# Designing a minibinder against a Legionella Dot/Icm effector

The target is a Legionella effector, or possibly one domain of it, belonging to the proteins that the Dot/Icm type IV secretion system delivers into host cells. The site is mostly helical, with hydrophobic side chains bordered by charged residues and loops.

Target sequence: MFRQLYKLTALPHRNLFFARSVKTMTKNSGQLVRVNAIDHDGCFGLQHMEPSEIGKRHKPVIEYLNHQKENKKYAVDYVTSSSNRQSIRLDCLNSIYNQNNLAFPVAKVLAKSLGACFDPLLLADITANRKPGFTINCINQVAQEKKLNLLKSCVSNEIVDELLQKTHTEFTFSEDKINIIYPQMHRIALYHPQASIHFNVYDDLLKQVLVPLNHFYSSYPNLIPANVILNLYYFNTVNNDSPNHELNLPSLIHSIHGTGSIDSHYYHTVRKMGEIAKNEEGELSKYYMSQYITPELLQKDFNPKFPKETYF

Starting 65-residue minibinder: DFKRFFSDEEIEELYELFKNGNYEKYLKKLTEYLKKARKTVSEEDYEELFDLFEDFLVKFIFFED

The two are predicted to dock like this:
């Protein structure tokens, strides 16, 4: 018995020879991390809700999220915005058009209500080649200065719709959100390469978002980091026929287990997605990048015409 | 800039509202004038007027660089 124990203690370094390669090639274990990637319009963005009221107005879903946290024992919890409101102009104009709050102040207060971290990355940070959070800081300044309230009371929806049309022709995003979700998954995976990550997307658009996301990432799970599970939840508050305190709860549609490497250059990859979409349609494509993007196209030669510093 | 599209009285009213910090009335009047101009000026003149309005929003309301 002592000779076998002595033999085992004499060979502990054997496991170290493979520890690094095994950890980089396998799904991480130990701590669990949750990301709540939330939509705004039709989902968490209620009309006439002040951000401070989120605890009362969303009490059923907050309790659901807290029970999920306790049941899974997530060591780290995040909120990020998967809304199409990925720029200053898009958040402001859609807030006016839909008569609801800015998405990112609401997402920040939701994070506080859950005791979660807020991940501030927006697509506009990527397209403008700015640090994550630059765009949200600008949106917070607009909210603090109360200038948006002037527009809400003074400007007609016809004028706002004209502004939205111009903004959409100048800003690249996909209606299926694949280029919004991709960088968010890889950014969190970079921060937690040793953790198992549950990336939970909450959205009310089944045909326009959840179905295409499921199809795309199920077809290309190597675009999801191996330590990430992408969970797609349906959640809709606009067509709730109950009193406002009897909201629907999120319903899991599908889970996709990632098989890919963590992309430390996700800024570059996401900007390349936008270039591929533009080339396929001739003009800025905002529809379904899932129809044009493949892993092979993303791995091909870097386009030397694709600038690192673009618009803001 | 707006002088080409509005009467001298309308321009003076807008300048007085903005100078006095009455931005709510300023935006209401400007929006009203935009809606009227849509019906009365050429498409090209309306597009130019709308670009001036958008430039105002970007610089003053949206706080974009």
């Amino acid at each position: 018995m002592f000779r076998q124990l002595y033999k085992l203690t004499a060979l502990p370094h054997r496991n170290l020879f493979f520890a690094r390669s095994v950890k980089t090639m396998t799904k991480n274990s130990g701590q669990l991390v949750r990301v709540n990637a939330i939509d705004h319009d039709g989902c968490f963005g209620l009309q006439h809700m002040e951000p401070s009221e989120i605890g009362k107005r969303h009490k059923p879903v907050i309790e659901y999220l807290n029970h999920q946290k306790e049941n899974k024992k997530y060591a780290v919890d995040y909120v990020t915005s998967s809304s199409n409101r990925q720029s200053i102009r898009l958040d402001c104009l859609n807030s006016i058009y839909n008569q609801n709050n800015l998405a990112f102040p609401v997402a920040k207060v939701l994070a506080k209500s859950l005791g979660a971290c807020f991940d501030p990355l927006l697509l506009a940070d990527i397209t403008a080649n700015r640090k994550p959070g630059f765009t949200i800081n600008c949106i917070n300044q607009v909210a603090q200065e109360k200038k948006l309230n002037l527009l809400k009371s003074c400007v007609s929806n016809e004028i706002v719709d004209e502004l939205l049309q111009k903004t959409h022709t100048e800003f690249t995003f996909s209606e299926d959100k694949i280029n919004i979700i991709y960088p968010q998954m890889h950014r969190i995976a970079l921060y937690h390469p040793q953790a198992s990550i549950h990336f939970n997307v909450y959205d009310d658009l089944l045909k326009q978002v959840l179905v295409p996301l499921n199809h795309f990432y199920s077809s290309y799970p190597n675009l999801i980091p191996a330590n990430v599970i992408l969970n797609l939840y349906y959640f809709n508050t606009v067509n709730n026929d109950s009193p406002n305190h009897e909201l629907n709860l999120p319903s899991l549609i599908h889970s996709i287990h990632g098989t890919g490497s963590i992309d430390s250059h996700y800024y570059h990859t996401v900007r390349k997605m936008g270039e591929i979409a533009k080339n396929e349609e001739g003009e800025l494509s905002k529809y379904y990048m899932s129809q044009y993007i493949t892993p092979e196209l993303l791995q091909k030669d870097f386009n030397p015409k694709f600038p690192k510093e673009t618009y803001f | 800039d707006f002088k080409r599209f509005f009467s001298d009285e309308e321009i003076e009213e807008l300048y007085e509202l903005f100078k006095n910090g009455n931005y709510e009335k300023y935006l209401k009047k400007l929006t009203e004038y935009l809606k009227k101009a849509r019906k009365t000026v050429s498409e090209e003149d309306y597009e130019e007027l709308f670009d001036l309005f958008e430039d105002f929003l970007v610089k003053f309301i949206f706080f974009e660089d």

At the start, binder helix 2 lies against target L150, L151, C154 and I159, while helix 3 also reaches target R89, C92, K147, E162, L163 and K166. All structures and outcomes here are computed, and none is confirmed by experiment. Each trial mutates the best design so far, called the parent, and is compared with it. Mutated positions always belong to the binder.

## Trial 1: E54A+I61V+F62Y

The E54A+I61V+F62Y variant is predicted to bind far better than the parent. In helix 3, A54 gives up salt bridges to target R89 and K166 but still touches R89. V61 keeps target L151 and adds L102, L148 and a backbone hydrogen bond with Q144. Where F62 touched target C92, Y62 meets I88, L102 and I139 and hydrogen-bonds to D91, a setting that plausibly suits a ring with a hydroxyl. The whole binder shifts, and no single mutation can take the credit. All three carry forward.

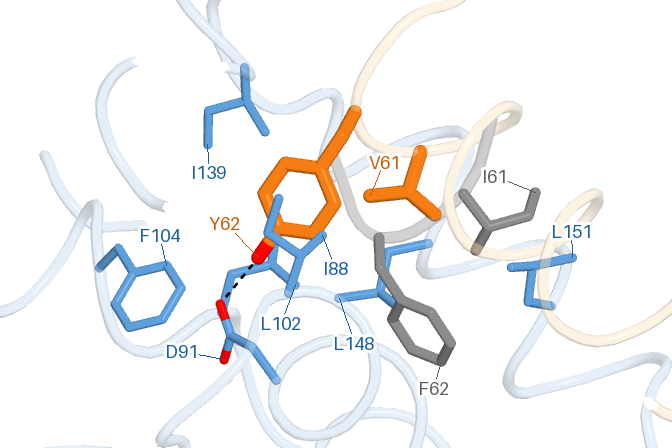
F62Y and I61V, with the old binder laid onto the new pose, old side chains gray, new ones orange, and target residues including I88, D91, L102 and L151 blue. Each close-up shows one of several predicted models, with close polar atoms joined by dashes; the description keeps to bonds found in a majority of the models.

## Trial 2: V58L+F60Y+Y62E

With V58L+F60Y+Y62E, predicted binding suffers greatly. In the parent, V58 touches target F2, I88 and R89, and binder F60 lies against target K147 and L151. The variant cannot be placed reliably, so its contacts are unknown. Replacing the Y62 ring with a charge amid hydrophobic neighbors is one likely cost. The parent stays.

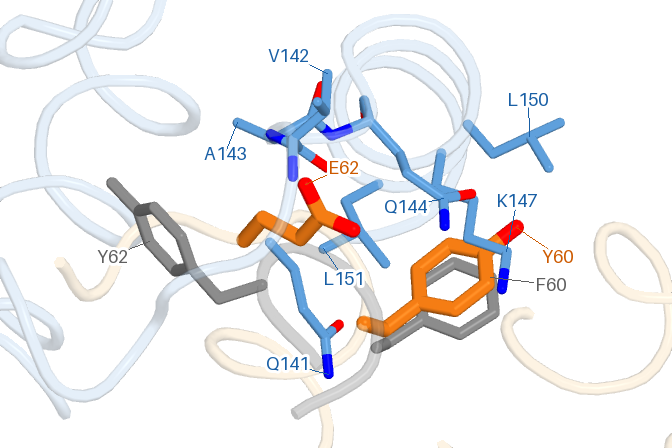
Y62E and F60Y laid onto the parent's pose, near target Q144, K147 and L151.

## Trial 3: F60Y

Checked in silico, F60Y looks like a large downgrade. Tyrosine touches target K147 and L151 just as phenylalanine does, so the contacts do not explain the loss. Perhaps the hydroxyl sheds water without finding a partner. The mutation is dropped, and it may also account for much of trial 2.

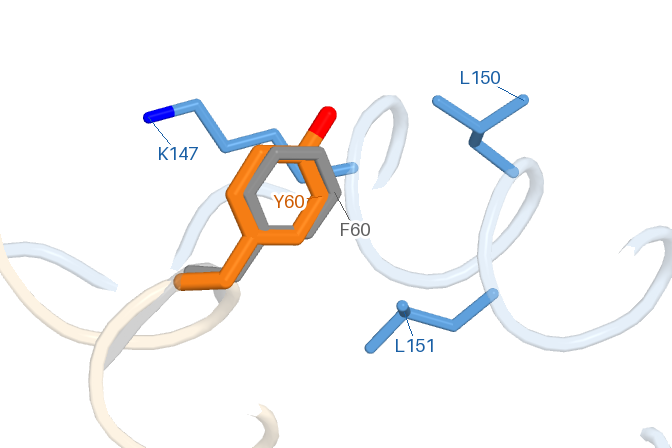
F60Y beside target K147, L150 and L151.

## Trial 4: D51Q+F53L+F60K

The D51Q+F53L+F60K variant is modelled as a far worse binder than the parent. Q51 trades salt bridges with target R89 and K166 for hydrogen bonds to R89 and E170. L53 retains target L163 but loses V155 and I159. K60 replaces a hydrophobic contact with a positive charge near target K147, probably a repulsive pairing. Any of these could hurt, and none is kept.

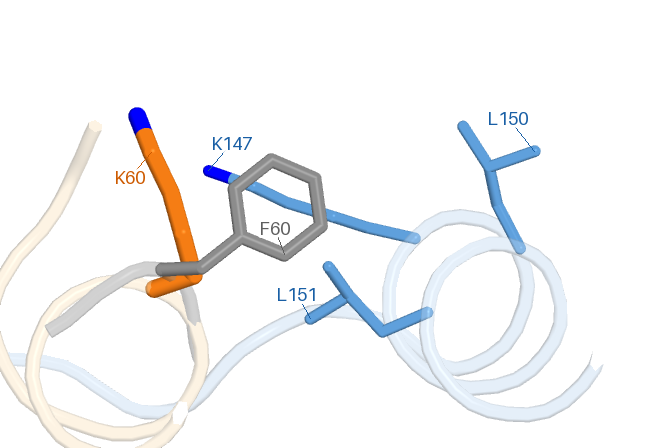
F60K beside target K147, L150 and L151.

## Trial 5: D51Q+L57R+F60H

With D51Q+L57R+F60H, computed binding falls steeply, and no dependable pose emerges. The parent's L57 and F60 both touch target L151, a nonpolar surface that arginine and histidine probably suit poorly. The charge on binder D51 disappears too. The parent is retained.

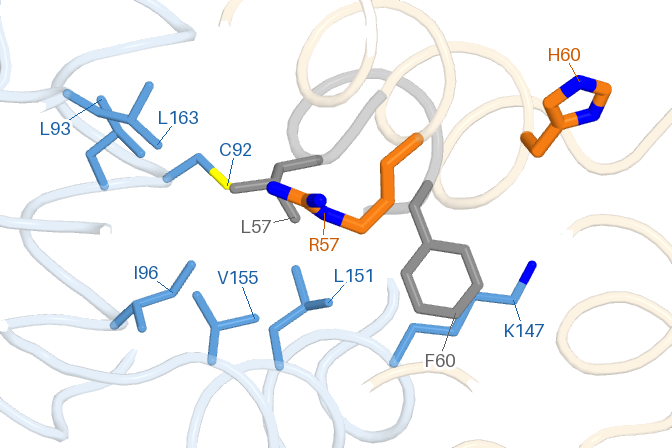
L57R and F60H laid onto the parent's pose, near target C92, I96, K147 and L151.

## Trial 6: F50V+D55E+F60N

In silico, F50V+D55E+F60N is a major downgrade, with no trustworthy placement. In the parent, F50 touches target I159, E162 and L163, and binder D55 forms a salt bridge with target R89. Losing the F60 ring is a reasonable suspect, but the shorter V50 and longer E55 cannot be judged separately. All are discarded.

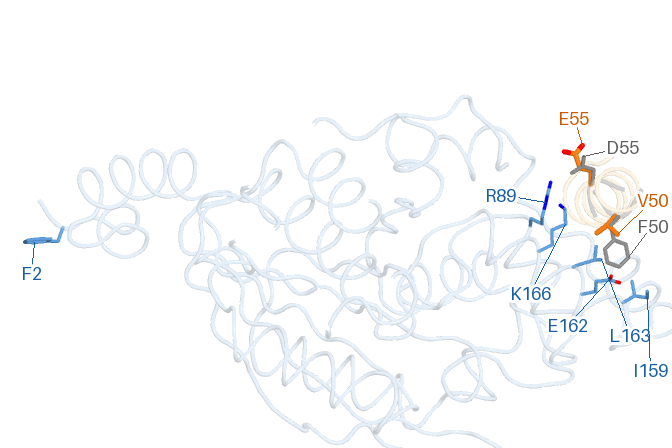
F50V and D55E with target R89, I159, E162 and L163.

## Trial 7: F50L

The F50L variant looks like a better binder than the parent in the prediction. Leucine keeps target L163 while releasing I159 and E162. Other binder residues take these up: K35 touches target I159, and Y46 hydrogen-bonds to target E162. Removing the ring may give them room to settle. F50L carries forward.

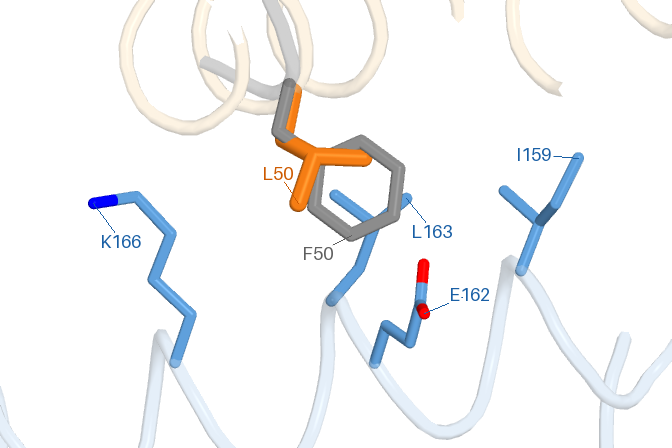
F50L among target I159, E162, L163 and K166.

## Trial 8: E64V

With E64V, predicted binding is essentially unaffected. In the binder's terminal loop, E64 only grazes target Q141 and Q144, whereas valine rests against Q144. This peripheral contact seems to add little, and the parent stays.

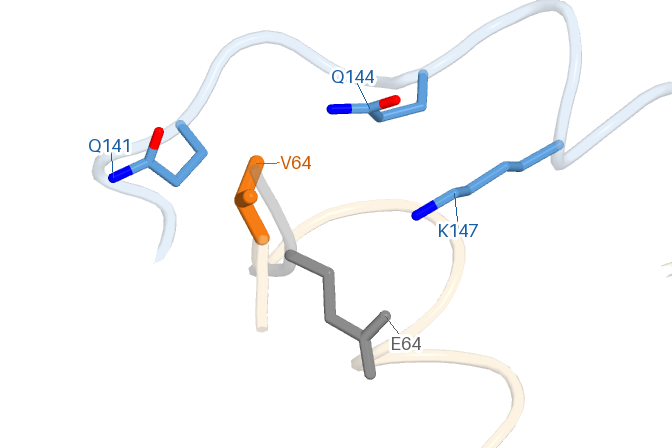
E64V near target Q141, Q144 and K147.

## Trial 9: V61F+E64L

Checked computationally, V61F+E64L looks like a severe downgrade. F61 adds target C92 and K147 to valine's contacts but loses the backbone hydrogen bond with Q144. The backbones of binder L64 and F60 now bond to target K147, while binder L57 leaves target L151. The bulky ring may disturb the fit of the helix end, though its effect is not isolated. Neither mutation is kept.

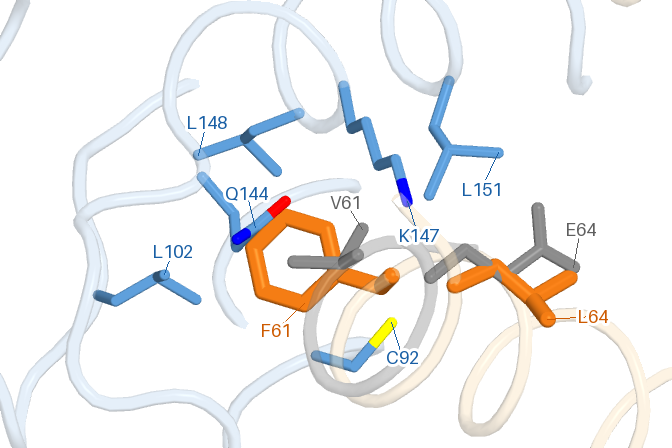
V61F and E64L with target C92, L102, Q144 and K147.

## Trial 10: T31D+L34I+R38K

The T31D+L34I+R38K variant is expected to bind better than the parent. In helix 2, T31 touched target I159, whereas D31 meets target V155 and S156, hydrogen-bonding to the serine's side chain and backbone. Aspartate is a good acceptor for such exposed loop groups. I34 still touches target I159, and K38 keeps the salt bridge to target E162 but not E158. Binder K35 also bonds to target S156. This polar network may explain the gain, although the mutations are only tested together. All three carry forward.

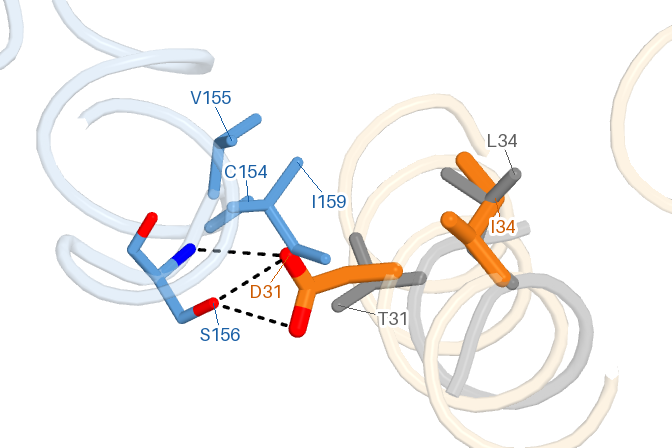
T31D and L34I with target C154, V155, S156 and I159.

## Trial 11: E24R+L27V+L57Q

With E24R+L27V+L57Q, modelled binding suffers badly, and the binder's position becomes uncertain. The parent's E24 touches target C154, its L27 covers target L150, L151 and C154, and its L57 meets target L151. Shortening one leucine and making the other polar probably weakens this hydrophobic patch. The parent stands.

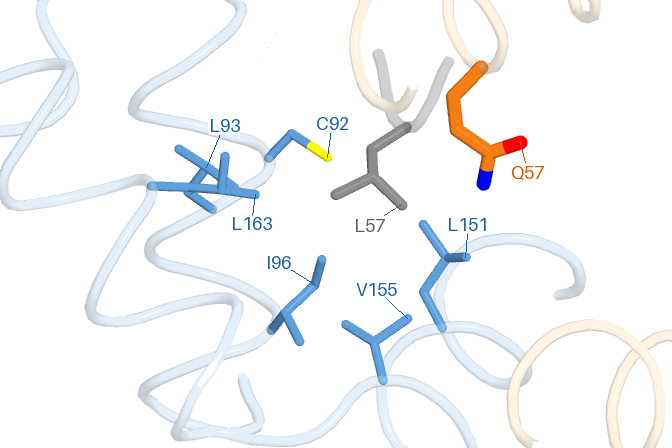
L57Q laid onto the parent's pose, near target C92, I96 and L151.

## Trial 12: L27F

In silico, L27F looks like a wash. The ring touches target L150, L151 and C154, as leucine does. Elsewhere, binder Y23 and A54 gain contacts while F60 and V61 lose some, changes that may cancel. Leucine stays.

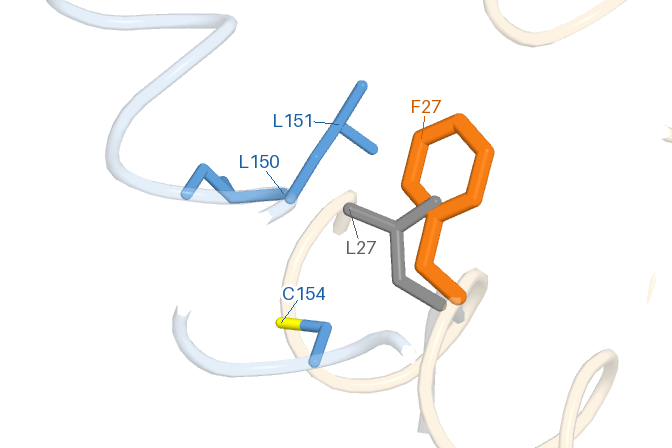
L27F against target L150, L151 and C154.

## Trial 13: K25Q+L57I

The K25Q+L57I variant is predicted to be a better binder than the parent. Position 25 has no lasting target contact before or after. I57 keeps target L151 and adds C92 and I96, suggesting that isoleucine's branching fits this hydrophobic surface better. An indirect contribution from Q25 remains possible. Both carry forward.

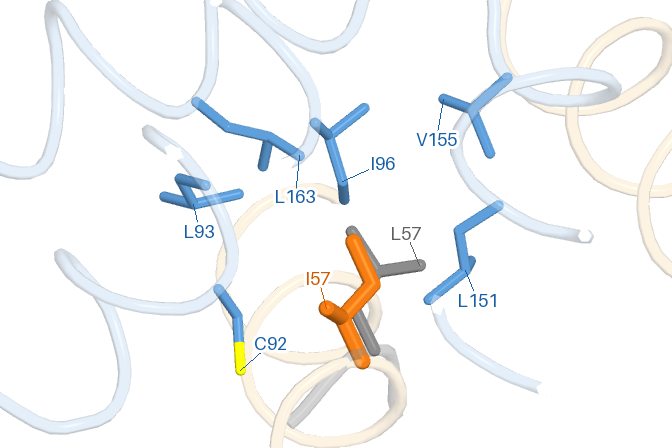
L57I among target C92, L93, I96 and L151.

## Trial 14: I11L+L27F+V41I

With I11L+L27F+V41I, predicted binding suffers. F27 keeps target L150 and L151 but this time loses C154. Positions 11, in helix 1, and 41, in a loop, make no consistent target contact in either form. Since L27F alone is neutral in trial 12, the cost may come from the binder's internal packing or from the changed parent. None is kept.

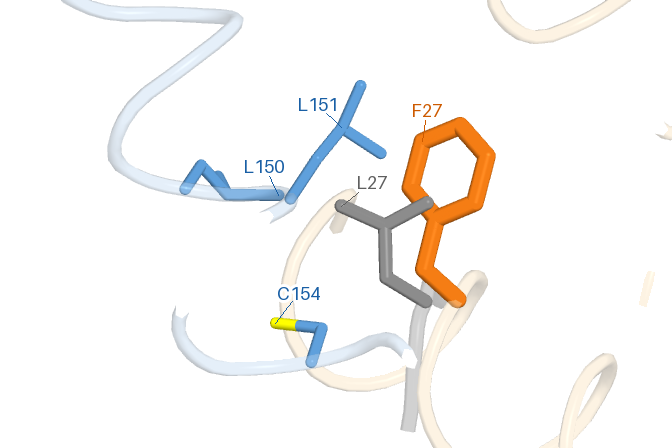
L27F beside target L150, L151 and C154.

## Trial 15: D31F+F53W+E64Q

By computation, D31F+F53W+E64Q is a large downgrade. F31 still touches target V155, but the hydrogen bonds to target S156 vanish, including that from binder K35. W53 adds target V160 to its contacts, and Q64 moves from skimming target K147 to touching N140. The lost polar network is a likely cause, though tryptophan's bulk may also matter. The parent stays.

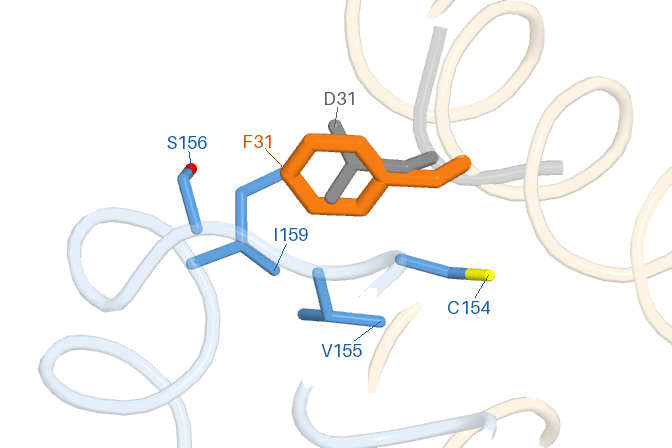
D31F with target C154, V155, S156 and I159.

## Trial 16: L50A+A54R

The L50A+A54R variant is computed to bind far worse than the parent. Position 50 loses target L163, position 54 loses target R89, and neither finds a stable new partner as the binder shifts. Alanine is probably too short, while arginine may be crowded or repelled near target R89 and K166. Both are dropped.

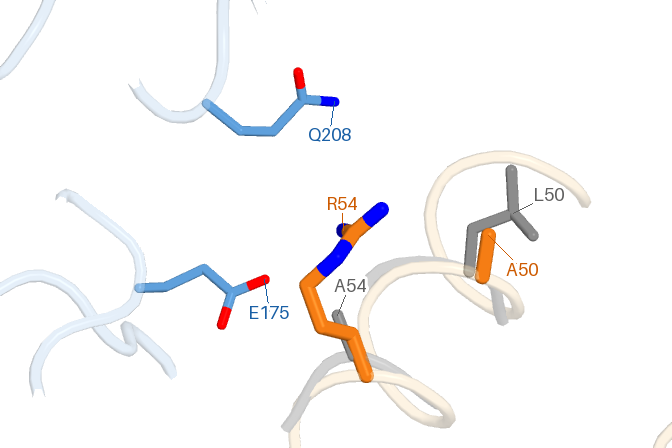
A54R and L50A, with the old binder laid onto the new pose and target E175 and Q208 drawn.

## The final design

The best design comes from trial 13 and is predicted to bind far better than the start, with a confidently modelled interface. It carries K25Q+T31D+L34I+R38K+F50L+E54A+L57I+I61V+F62Y.

Final sequence: DFKRFFSDEEIEELYELFKNGNYEQYLKKLDEYIKKAKKTVSEEDYEELLDLFADFIVKFVYFED

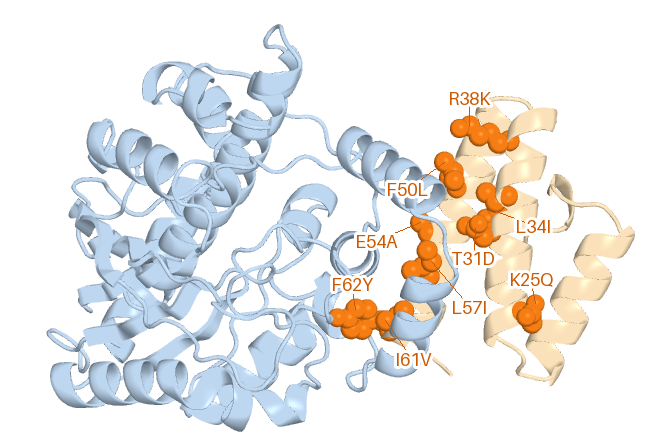
The final complex, with the target pale blue, the binder pale orange, and side chains that differ from the start as orange spheres.

## What this target wants from a binder

The predictions favor a hydrophobic face on helix 3 with carefully sized side chains. Binder L50 and F53 cover the target's V155, I159 and L163 patch, while binder I57 and V61 span target C92, I96, L102, L148 and L151. Binder Y62 combines ring contacts with a hydrogen bond to target D91. The clearest preferences, from single mutations, are leucine over phenylalanine at 50 and phenylalanine over tyrosine at 60.

Around this face, the favored designs supply polar partners: binder D31 and K35 for target S156, binder K38 and Y46 for target E162, and acids at binder 47, 51 and 55 for target R89 and K166. Binder position 27 suits leucine, 54 stays small, and 64 tolerates valine without benefit.

The predictions argue against adding polarity or charge at binder position 60. With less certainty, because these mutations come in groups, they also disfavor polar residues at 57, a charge at 62, bulk at 54 or 61, very short side chains at 50, and loss of the aspartates at 31 or 51.